Target: Cyanophage baseplate Pam3 plug gp18 domain-containing protein, numbered from the first residue shown: MYKIKLKSMPYQEFHFTIRDCKLRVTLRYNSIGTQWFMDVYDVKKQKVIVQGAALVVGTPILWRSPTEYYFYLTDEEQLGLDPIFMDDLDSRCVLHVGLKSEVLDEAI

Starting nanobody, numbered sequentially along the chain rather than by an antibody scheme: QVQLVESGGGLVQPRGSLRLSCAASGFIQSFLLMSWYRQAPGKEREMVSTILNFGDDTNYSDSVKGRFTISRDNAKNTVYLHMNSLKPEDTAVYYCNARLGSDRPWGQGTQVTVSS

Structure prediction before any mutation:
């Protein structure tokens, strides 16, 4: 499981590799709805994985998808609060990426 | 920072039952999973049961399958271990643990003793 360093910017885009997948991730803040959204694109497969996934705390993103990876957002103040401010991703909320197999292997 | 406190241990006769509780001071859904471990004197700590904090997926070690049940109450920030058909071999200190990556907070443990 890896932590992704994020910024207090309403639009940010970054690339990273996990296993053999190269991913482009876009985060977008909607100030009217006070919500963050995530888009995931697989660069090697040239395929959109998800568009407009809401960033919520405590529920893994892409867990039910056929991907080997997932994203998980934590509230470091342990209140279970979704990110509603633009600066929530730069401090209180931390985005993680991991492999589903690593979680399922421990649960056995 | 989550703190975990186990309770519910004690002395019980063989074939008896106990319910262990693991109370968290924080939001337990901030972790991917929570687990019960146990350590008997002179033995290594071993996994007993695990529950994912999203959905109802559970797992058990072979030595407790069919006798123990793990459950979660999110409103109370508490994970339970319902232990039935207890055997002397179940005598141990039981620890609650939470996991997200390398973050693995542990409780201080609760003693379970099974003897006539």
């Amino acid at each position: 499981m890896y932590k992704i360093k994020l910024k207090s910017m309403p639009y940010q885009e970054f690339h990273f590799t996990i296993r053999d997948c190269k991913l482009r991730v876009t985060l977008r803040y909607n100030s009217i709805g006070t919500q963050w959204f995530m888009d995931v694109y697989d660069v090697k497969k040239q395929k959109v994985i998800v568009q407009g996934a809401a960033l919520v705390v405590g529920t893994p993103i892409l867990w039910r998808s056929p991907t080997e990876y997932y994203f998980y957002l934590t509230d470091e103040e342990q209140l279970g609060l979704d990110p509603i401010f633009m600066d929530d991703l730069d401090s209180r909320c931390v985005l993680h990426v991991g492999l589903k197999s690593e979680v399922l292997d421990e649960a056995i | 920072q989550v703190q975990l406190v186990e309770s519910g241990g004690g002395l019980v006769q063989p074939r008896g039952s106990l319910r262990l509780s693991c109370a968290a001071s924080g939001f337990i859904q901030s972790f991917l999973l929570m687990s019960w471990y146990r350590q008997a004197p002179g033995k290594e700590r071993e996994m007993v049961s695990t529950i994912l904090n999203f959905g109802d997926d559970t797992n058990y070690s072979d030595s407790v399958k069919g006798r123990f049940t793990i459950s979660r109450d999110n409103a109370k920030n508490t994970v339970y271990l319902h232990m039935n058909s207890l055997k002397p071999e179940d005598t141990a200190v039981y620890y609650c643990n939470a996991r997200l990556g390398s973050d693995r907070p542990w409780g201080q443990g609760t003693q379970v003793t099974v003897s006539s």

Everything said here about structure, contacts or ranking is a model's prediction; none of it has been measured at the bench.

## Candidate 1: Q29F

The first replacement is in CDR1 of the binder. In the template, here the starting design, the backbone of Q29 hydrogen-bonds to the target's Y72, a strand residue. Q29F exchanges a polar amide side chain for a large aromatic one.

The candidate is inferior by the score, so the template stays as it is. The model does not settle on a reliable placement for F29, and the contacts cannot explain the result. Because the original bond comes from the backbone, losing the glutamine side chain need not break it. A plausible inference is that a bulky, greasy ring is poorly suited to this spot.

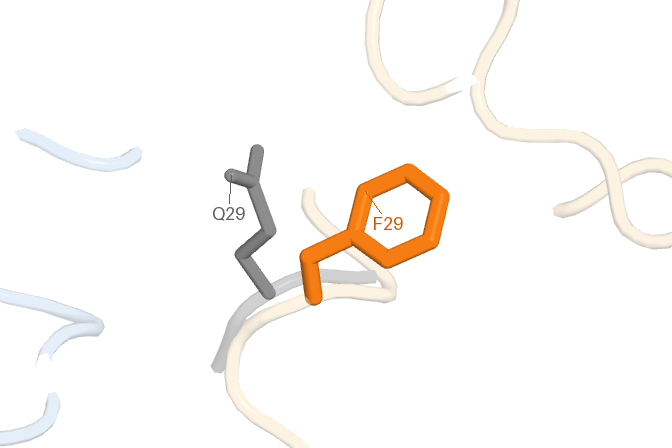
Close-up of Q29F, with the old side chain in gray and the new one in orange; no target residue lies close enough to be drawn in blue. Dashes in these pictures mark polar contacts in a single prediction; the discussion ignores those that don't recur across predictions.

## Candidate 2: F27R and L32H

Two CDR1 residues change together. F27 packs against the target's loop residues Q78, L79 and G80, while L32 packs against M1, Y70 and Y72. F27R introduces a positive charge, and L32H puts a polar ring where there was an aliphatic side chain.

This pair falls far behind in the prediction, and the template is kept. Neither new side chain is placed with confidence. Both replacements trade hydrophobic character for polarity at positions that pack on the target, which probably costs contact, but the run never separates the two, so the blame cannot be divided.

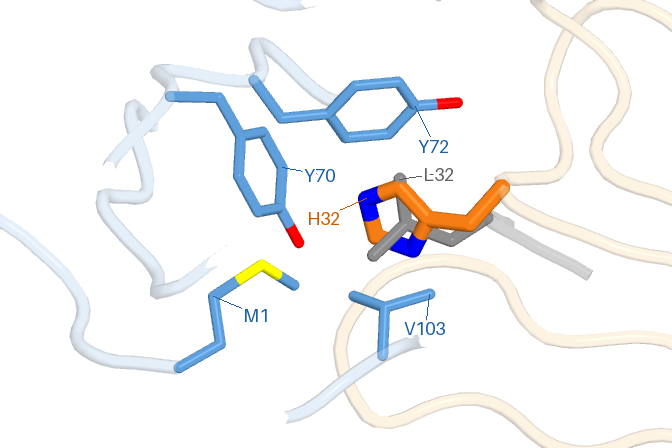
Close-up of L32H, with the target's M1, Y70, Y72 and V103.

## Candidate 3: G26T and S30T

G26 sits at the start of CDR1 and only grazes the target's Q78. S30, a few residues on, hydrogen-bonds to that same Q78. Both become threonine, which adds bulk at 26 and a methyl group at 30.

The double replacement is expected to reduce affinity, and the template carries on unchanged. The model gives no trustworthy position for either threonine, so the contacts do not say why. Extra bulk in a closely fitted stretch of loop is one possible reason, and either residue could be responsible.

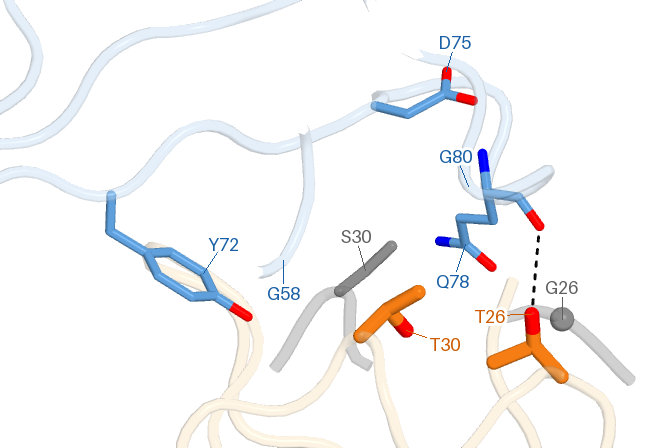
Close-up of S30T and G26T, with the target's G58, Y72, D75, Q78 and G80.

## Candidate 4: F54L

F54 is in CDR2, where its ring packs against P60 and W63 in a loop of the target. F54L keeps the side chain hydrophobic but removes the aromatic ring.

The candidate underperforms the template in silico and is not carried forward. L54 has no confidently modelled contacts to compare. The likely reason is the lost ring: a flat aromatic face suits proline and tryptophan better than a smaller, branched aliphatic group does.

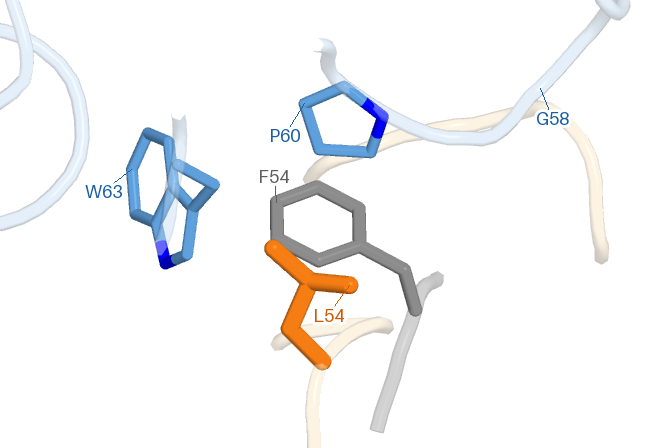
Close-up of F54L, with the target's G58, P60 and W63.

## Candidate 5: F31L

F31, in the middle of CDR1, hydrogen-bonds through its backbone to the target's Y72. F31L again swaps an aromatic side chain for an aliphatic one.

By the score, this candidate is inferior, and the template holds its place. L31 now makes only slight contact with Y72, and the whole binder shifts in the model. The binder's V2 and S30 both let go of Q78, and R99 gives up its packing on E106. In exchange, L33 and R99 pack on V103, a helix residue. The smaller, non-aromatic side chain may anchor this part of the loop less well, although the shift makes it hard to assign the loss to one contact.

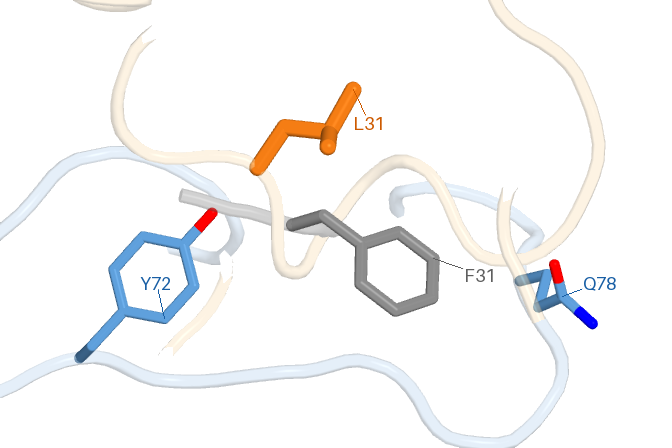
Close-up of F31L, with the target's Y72 and Q78.

## Candidate 6: F31Y and L32I

Two neighboring CDR1 residues change at once. F31 bonds to the target's Y72 through its backbone, and L32 packs on M1, Y70 and Y72. F31Y keeps the ring and adds a hydroxyl; L32I keeps an aliphatic side chain of the same size but a different shape.

The pair comes out ahead in the prediction and becomes the new template. Y31 lies lightly against Y72 and Q78. I32 still packs on Y70 and Y72, leaves M1 and picks up V103, while F27 gains V57. There are costs too: S30 loses its hydrogen bond to Q78, and L100 loses T74. Both replacements preserve the general character of their positions, which may be why they are tolerated, but the gain belongs to the pair and cannot be assigned to either member.

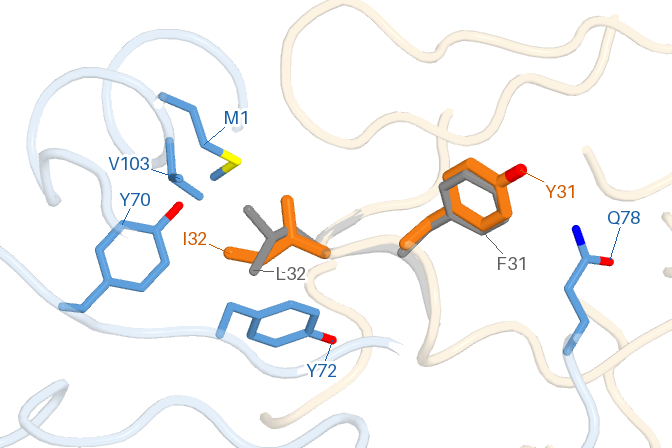
Close-up of L32I and F31Y, with the target's M1, Y70, Y72, Q78 and V103.

## Candidate 7: T50A

T50 is at the start of CDR2. In the current template its side chain hydrogen-bonds to the backbone of the target's A107, near the end of a helix, and also packs on that residue. T50A removes the hydroxyl and leaves a small, nonpolar stub.

The score barely separates this candidate from the template, which is retained. A50 still packs on A107 without the hydrogen bond, and the binder's L52 now packs on W63. The preserved packing may offset the lost bond, which would make the hydroxyl dispensable here.

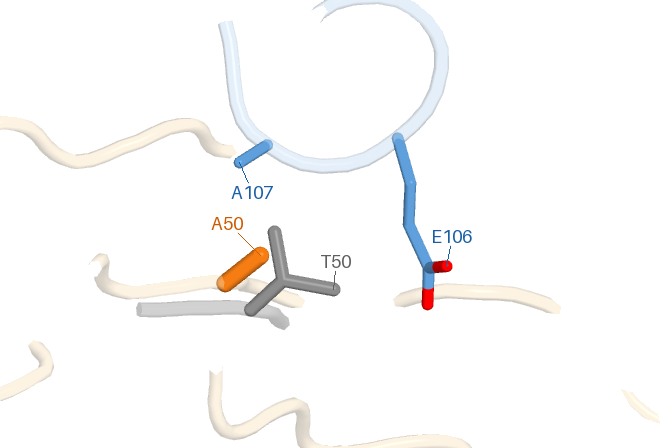
Close-up of T50A, with the target's E106 and A107.

## Candidate 8: F54L and L100Q

F54L returns, now on the newer template and joined by a CDR3 replacement. F54 packs on P60 and W63; L100 packs on M1, Y72 and H96. L100Q puts a polar amide into that largely hydrophobic contact.

The combination is expected to reduce affinity by a wide margin, and it is dropped. L54 still packs on P60 and W63, and Q100 on M1, Y72 and T74, so the direct contacts look better than the ranking. Elsewhere, N59 loses both its hydrogen bond to the backbone of A107 and its packing on I108, and F27 loses L79. F54L alone was already unfavorable on the earlier template. The polar side chain at 100 may add to the harm, but L100Q was never tried by itself.

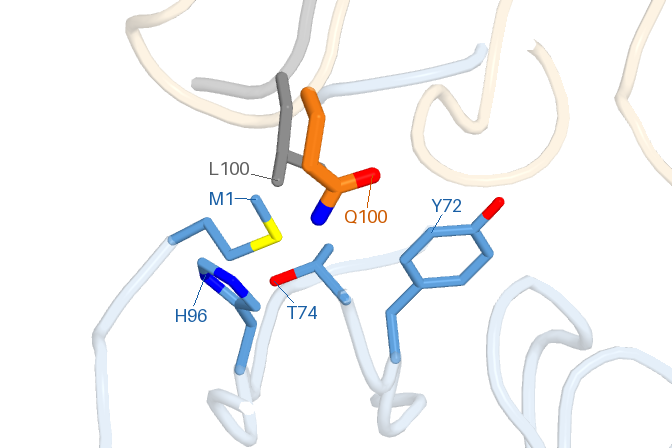
Close-up of L100Q, with the target's M1, Y72, T74 and H96.

## Candidate 9: Y31D

Y31, introduced with the current template, rests lightly against the target's Y72 and Q78. Y31D replaces its aromatic ring with a short, negatively charged side chain.

The candidate is far inferior by the score, and the template keeps Y31. D31 has no reliably modelled placement. Light as the original contact was, the position appears to depend on its ring: an acid has neither the size nor the nonpolar surface to replace it beside a tyrosine.

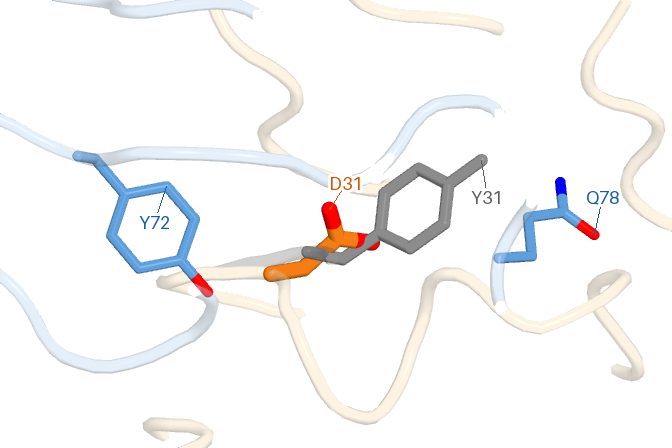
Close-up of Y31D, with the target's Y72 and Q78.

## Candidate 10: Q29M and N59F

This candidate changes one residue in CDR1 and one in CDR2. In the template, Q29 packs on the target's G58, its side chain hydrogen-bonds to the backbone there, and its own backbone bonds to Y72. The side chain of N59 hydrogen-bonds to the backbone of A107 and I108 and packs on both. Both replacements are hydrophobic.

It underperforms the template in silico by a large margin and goes no further. Neither M29 nor F59 is positioned confidently. Methionine and phenylalanine cannot supply the side-chain hydrogen bonds that glutamine and asparagine made, which is a reasonable explanation for the loss, though its split between the two sites is unknown.

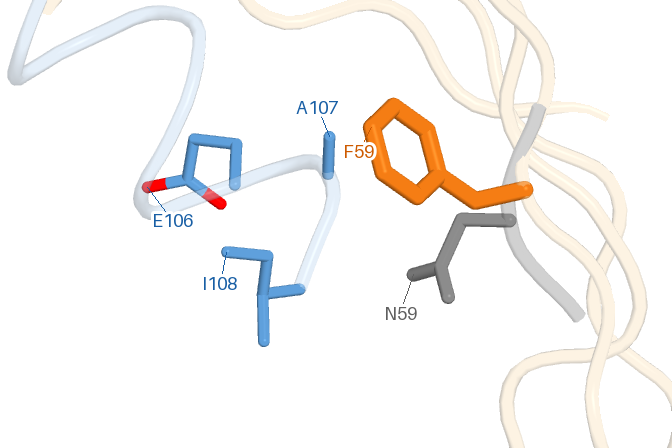
Close-up of N59F, with the target's E106, A107 and I108.

## Candidate 11: F54D

F54 is replaced again, this time by aspartate. In the template its ring packs on the target's P60 and W63; F54D puts a small negative charge there instead.

The candidate ranks behind the template, which remains in use. D54 leaves P60 and W63 and makes only marginal contact with R64, and the binder shifts. I32 and L52 move onto W63 and L33 onto V103, while F27 loses V57, L79 and its backbone-to-backbone hydrogen bond with Q78. A charged side chain is a poor partner for proline and tryptophan, and the slight approach to an arginine does not seem to compensate.

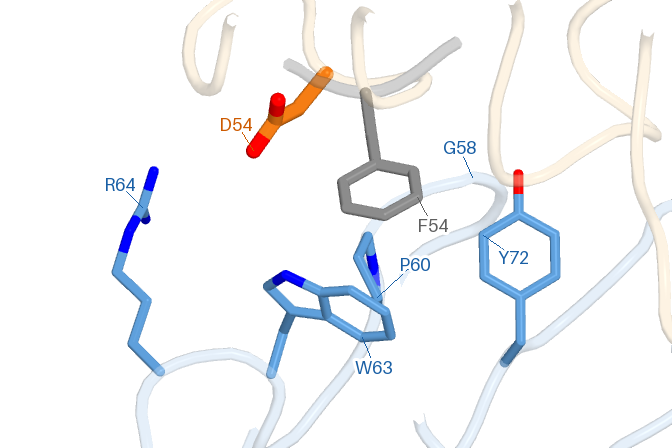
Close-up of F54D, with the target's G58, P60, W63, R64 and Y72.

## Candidate 12: R99W

R99 is in CDR3, where it packs on the target's helix residue E106 and forms a salt bridge with it. R99W gives up the positive charge for a large aromatic side chain.

The candidate is superior by the score and becomes the template. W99 packs on E102, V103 and E106, a longer stretch of the helix than arginine covered. L33 now packs on V103 and A107, while N59 loses I108. The broader nonpolar contact probably outweighs the lost salt bridge.

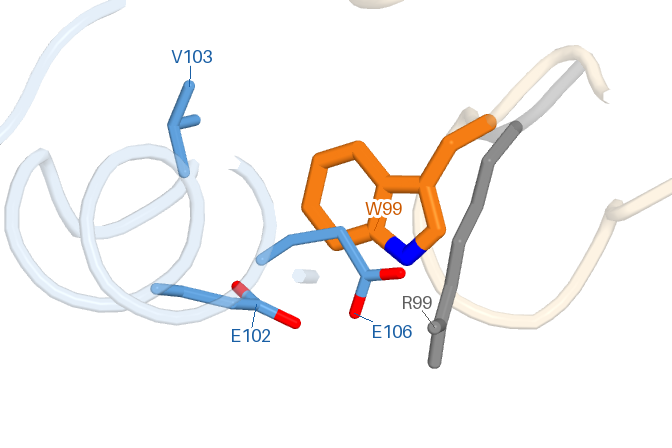
Close-up of R99W, with the target's E102, V103 and E106.

## Candidate 13: L52M

L52, in CDR2, has only light contact with the target's W63 and V103. L52M replaces it with a longer, more flexible side chain that is still hydrophobic.

In the prediction the two designs are nearly level, so the template is not replaced. M52 packs properly on W63, yet that adds no clear advantage. Since hydrophobic character is kept, a small effect is unsurprising.

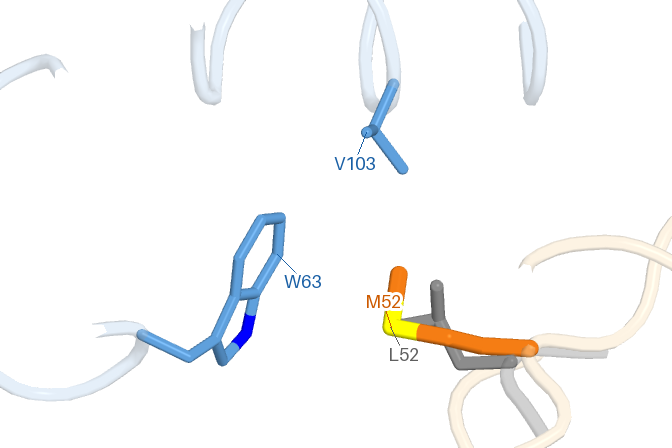
Close-up of L52M, with the target's W63 and V103.

## Candidate 14: W99F and S102G

Both replacements are in CDR3. W99 packs on the target's E102, V103 and E106, while S102 has no steady contact with the target. W99F keeps an aromatic ring but a smaller one; S102G removes a side chain and may make the loop more flexible.

The pair is expected to reduce affinity, and the template stands. F99 packs only on E106, L33 loses V103, and F54 loses Y72. The smaller ring covers less of the helix, which may contribute, but the role of S102G is not resolved here.

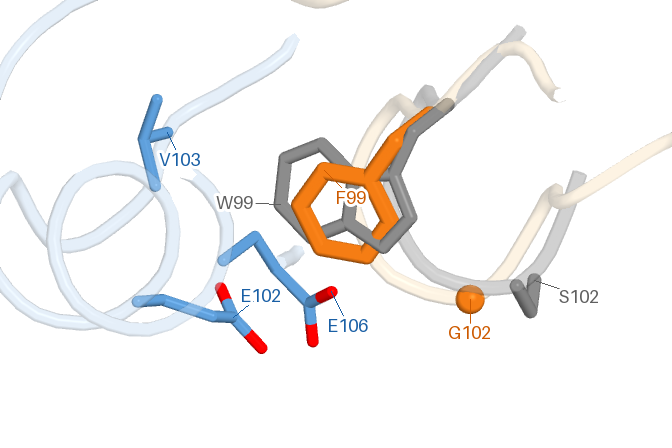
Close-up of W99F and S102G, with the target's E102, V103 and E106.

## Candidate 15: S30N

S30 in CDR1 lightly touches the target's Y72, T74, D75 and Q78. S30N replaces its short hydroxyl side chain with a longer amide.

The candidate outperforms the template in silico and takes its place. N30 packs on T74, and its side chain hydrogen-bonds to the backbone of D75. The likely reason is reach: the longer polar group turns passing contact with the strand into a defined interaction.

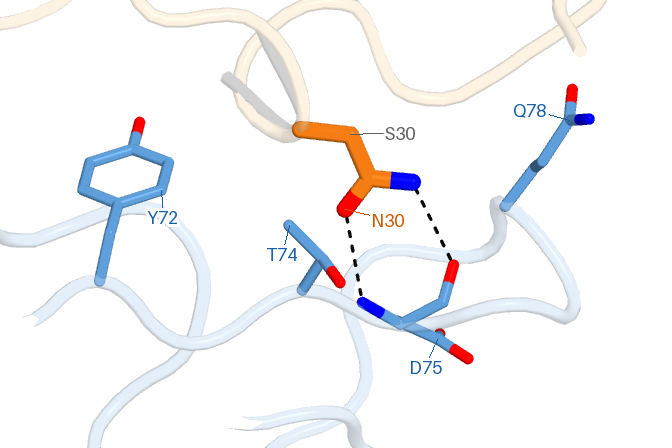
Close-up of S30N, with the target's Y72, T74, D75 and Q78.

## Candidate 16: W99F

W99F is tried alone, on the template that now carries N30. W99 packs on the target's E102, V103 and E106, and the replacement again shortens the aromatic side chain.

The score puts the candidate about even with the template, which keeps W99. F99 packs on V103 and E106 but not E102. The binder's Y37 gains a hydrogen bond to E106, I32 packs on W63 and L100 on Y72, while L33 loses V103 and F54 loses Y72. An aromatic ring of either size seems to serve here. That hints that S102G mattered in the earlier pair, though the two tests used different templates.

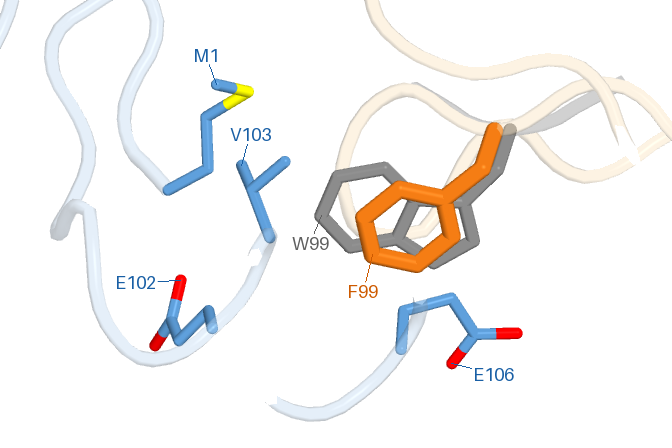
Close-up of W99F, with the target's M1, E102, V103 and E106.

## Candidate 17: G26E and G101L

Two glycines gain side chains. G26, at the start of CDR1, grazes the target's Q78; G101, in CDR3, lightly touches M1. G26E adds a negatively charged side chain and G101L a bulky hydrophobic one.

This candidate lands far behind in the prediction, leaving the template in place. E26 does hydrogen-bond to Q78 and pack on it, and L101 brushes Y2 and E102. However, F27 loses its backbone-to-backbone bond with Q78 and its packing on L79, and L33 loses V103. Added bulk at the glycines may disturb these neighbors, but the pair does not show which one matters more.

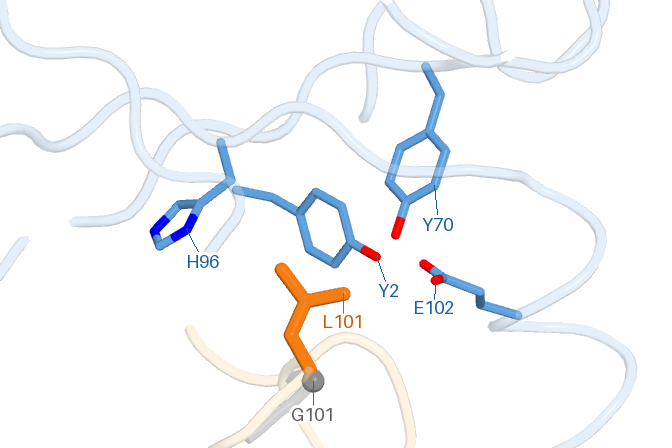
Close-up of G101L, with the target's Y2, Y70, H96 and E102.

## The design that remains

The best design overall is the template from S30N. It combines F31Y, L32I, R99W and S30N, and is predicted to be far better than the starting nanobody.

Final sequence: QVQLVESGGGLVQPRGSLRLSCAASGFIQNYILMSWYRQAPGKEREMVSTILNFGDDTNYSDSVKGRFTISRDNAKNTVYLHMNSLKPEDTAVYYCNAWLGSDRPWGQGTQVTVSS

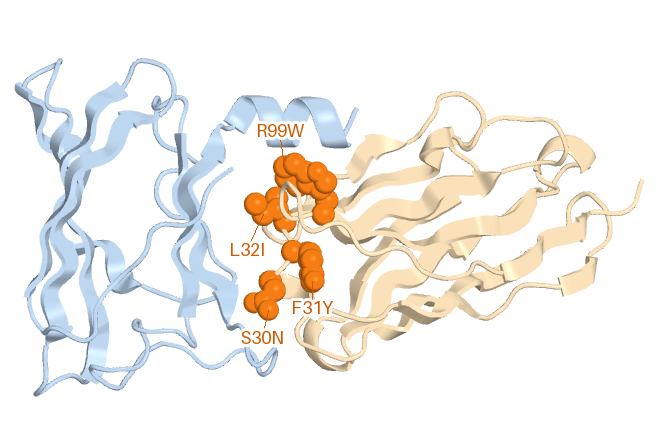
The whole final complex, with the target in pale blue, the binder in pale orange and the side chains that differ from the start shown as orange spheres.

## What this target wants from a binder

The predictions favor a largely hydrophobic binder surface, with polar groups at a few particular points. Position 54 should be aromatic to pack on the target's P60 and W63: leucine and aspartate both rank lower. Position 99 favors an aromatic side chain along the helix at V103 and E106; tryptophan beats arginine, and phenylalanine alone roughly matches tryptophan. R104 still supplies a salt bridge to E106, though it was never varied.

In CDR1, position 31 favors an aromatic residue, with leucine and aspartate both inferior. Position 32 suits an aliphatic one against Y70 and Y72, although it was only changed alongside a neighbor. Asparagine at 30 is favored for its hydrogen bond to the backbone of D75. F27, packed on V57 and the loop from Q78 to G80, is best left hydrophobic, with the caution that its only replacement came in a pair.

Polar side chains look worth keeping at 29 and 59, where hydrophobic replacements did poorly, though 59 was tested only together with 29. Positions 50 and 52 are more forgiving: alanine and methionine, respectively, change little. The main things to avoid are charge or lost aromaticity at 31 and 54 and, more tentatively, a polar residue at 100 or added bulk at G26 and G101.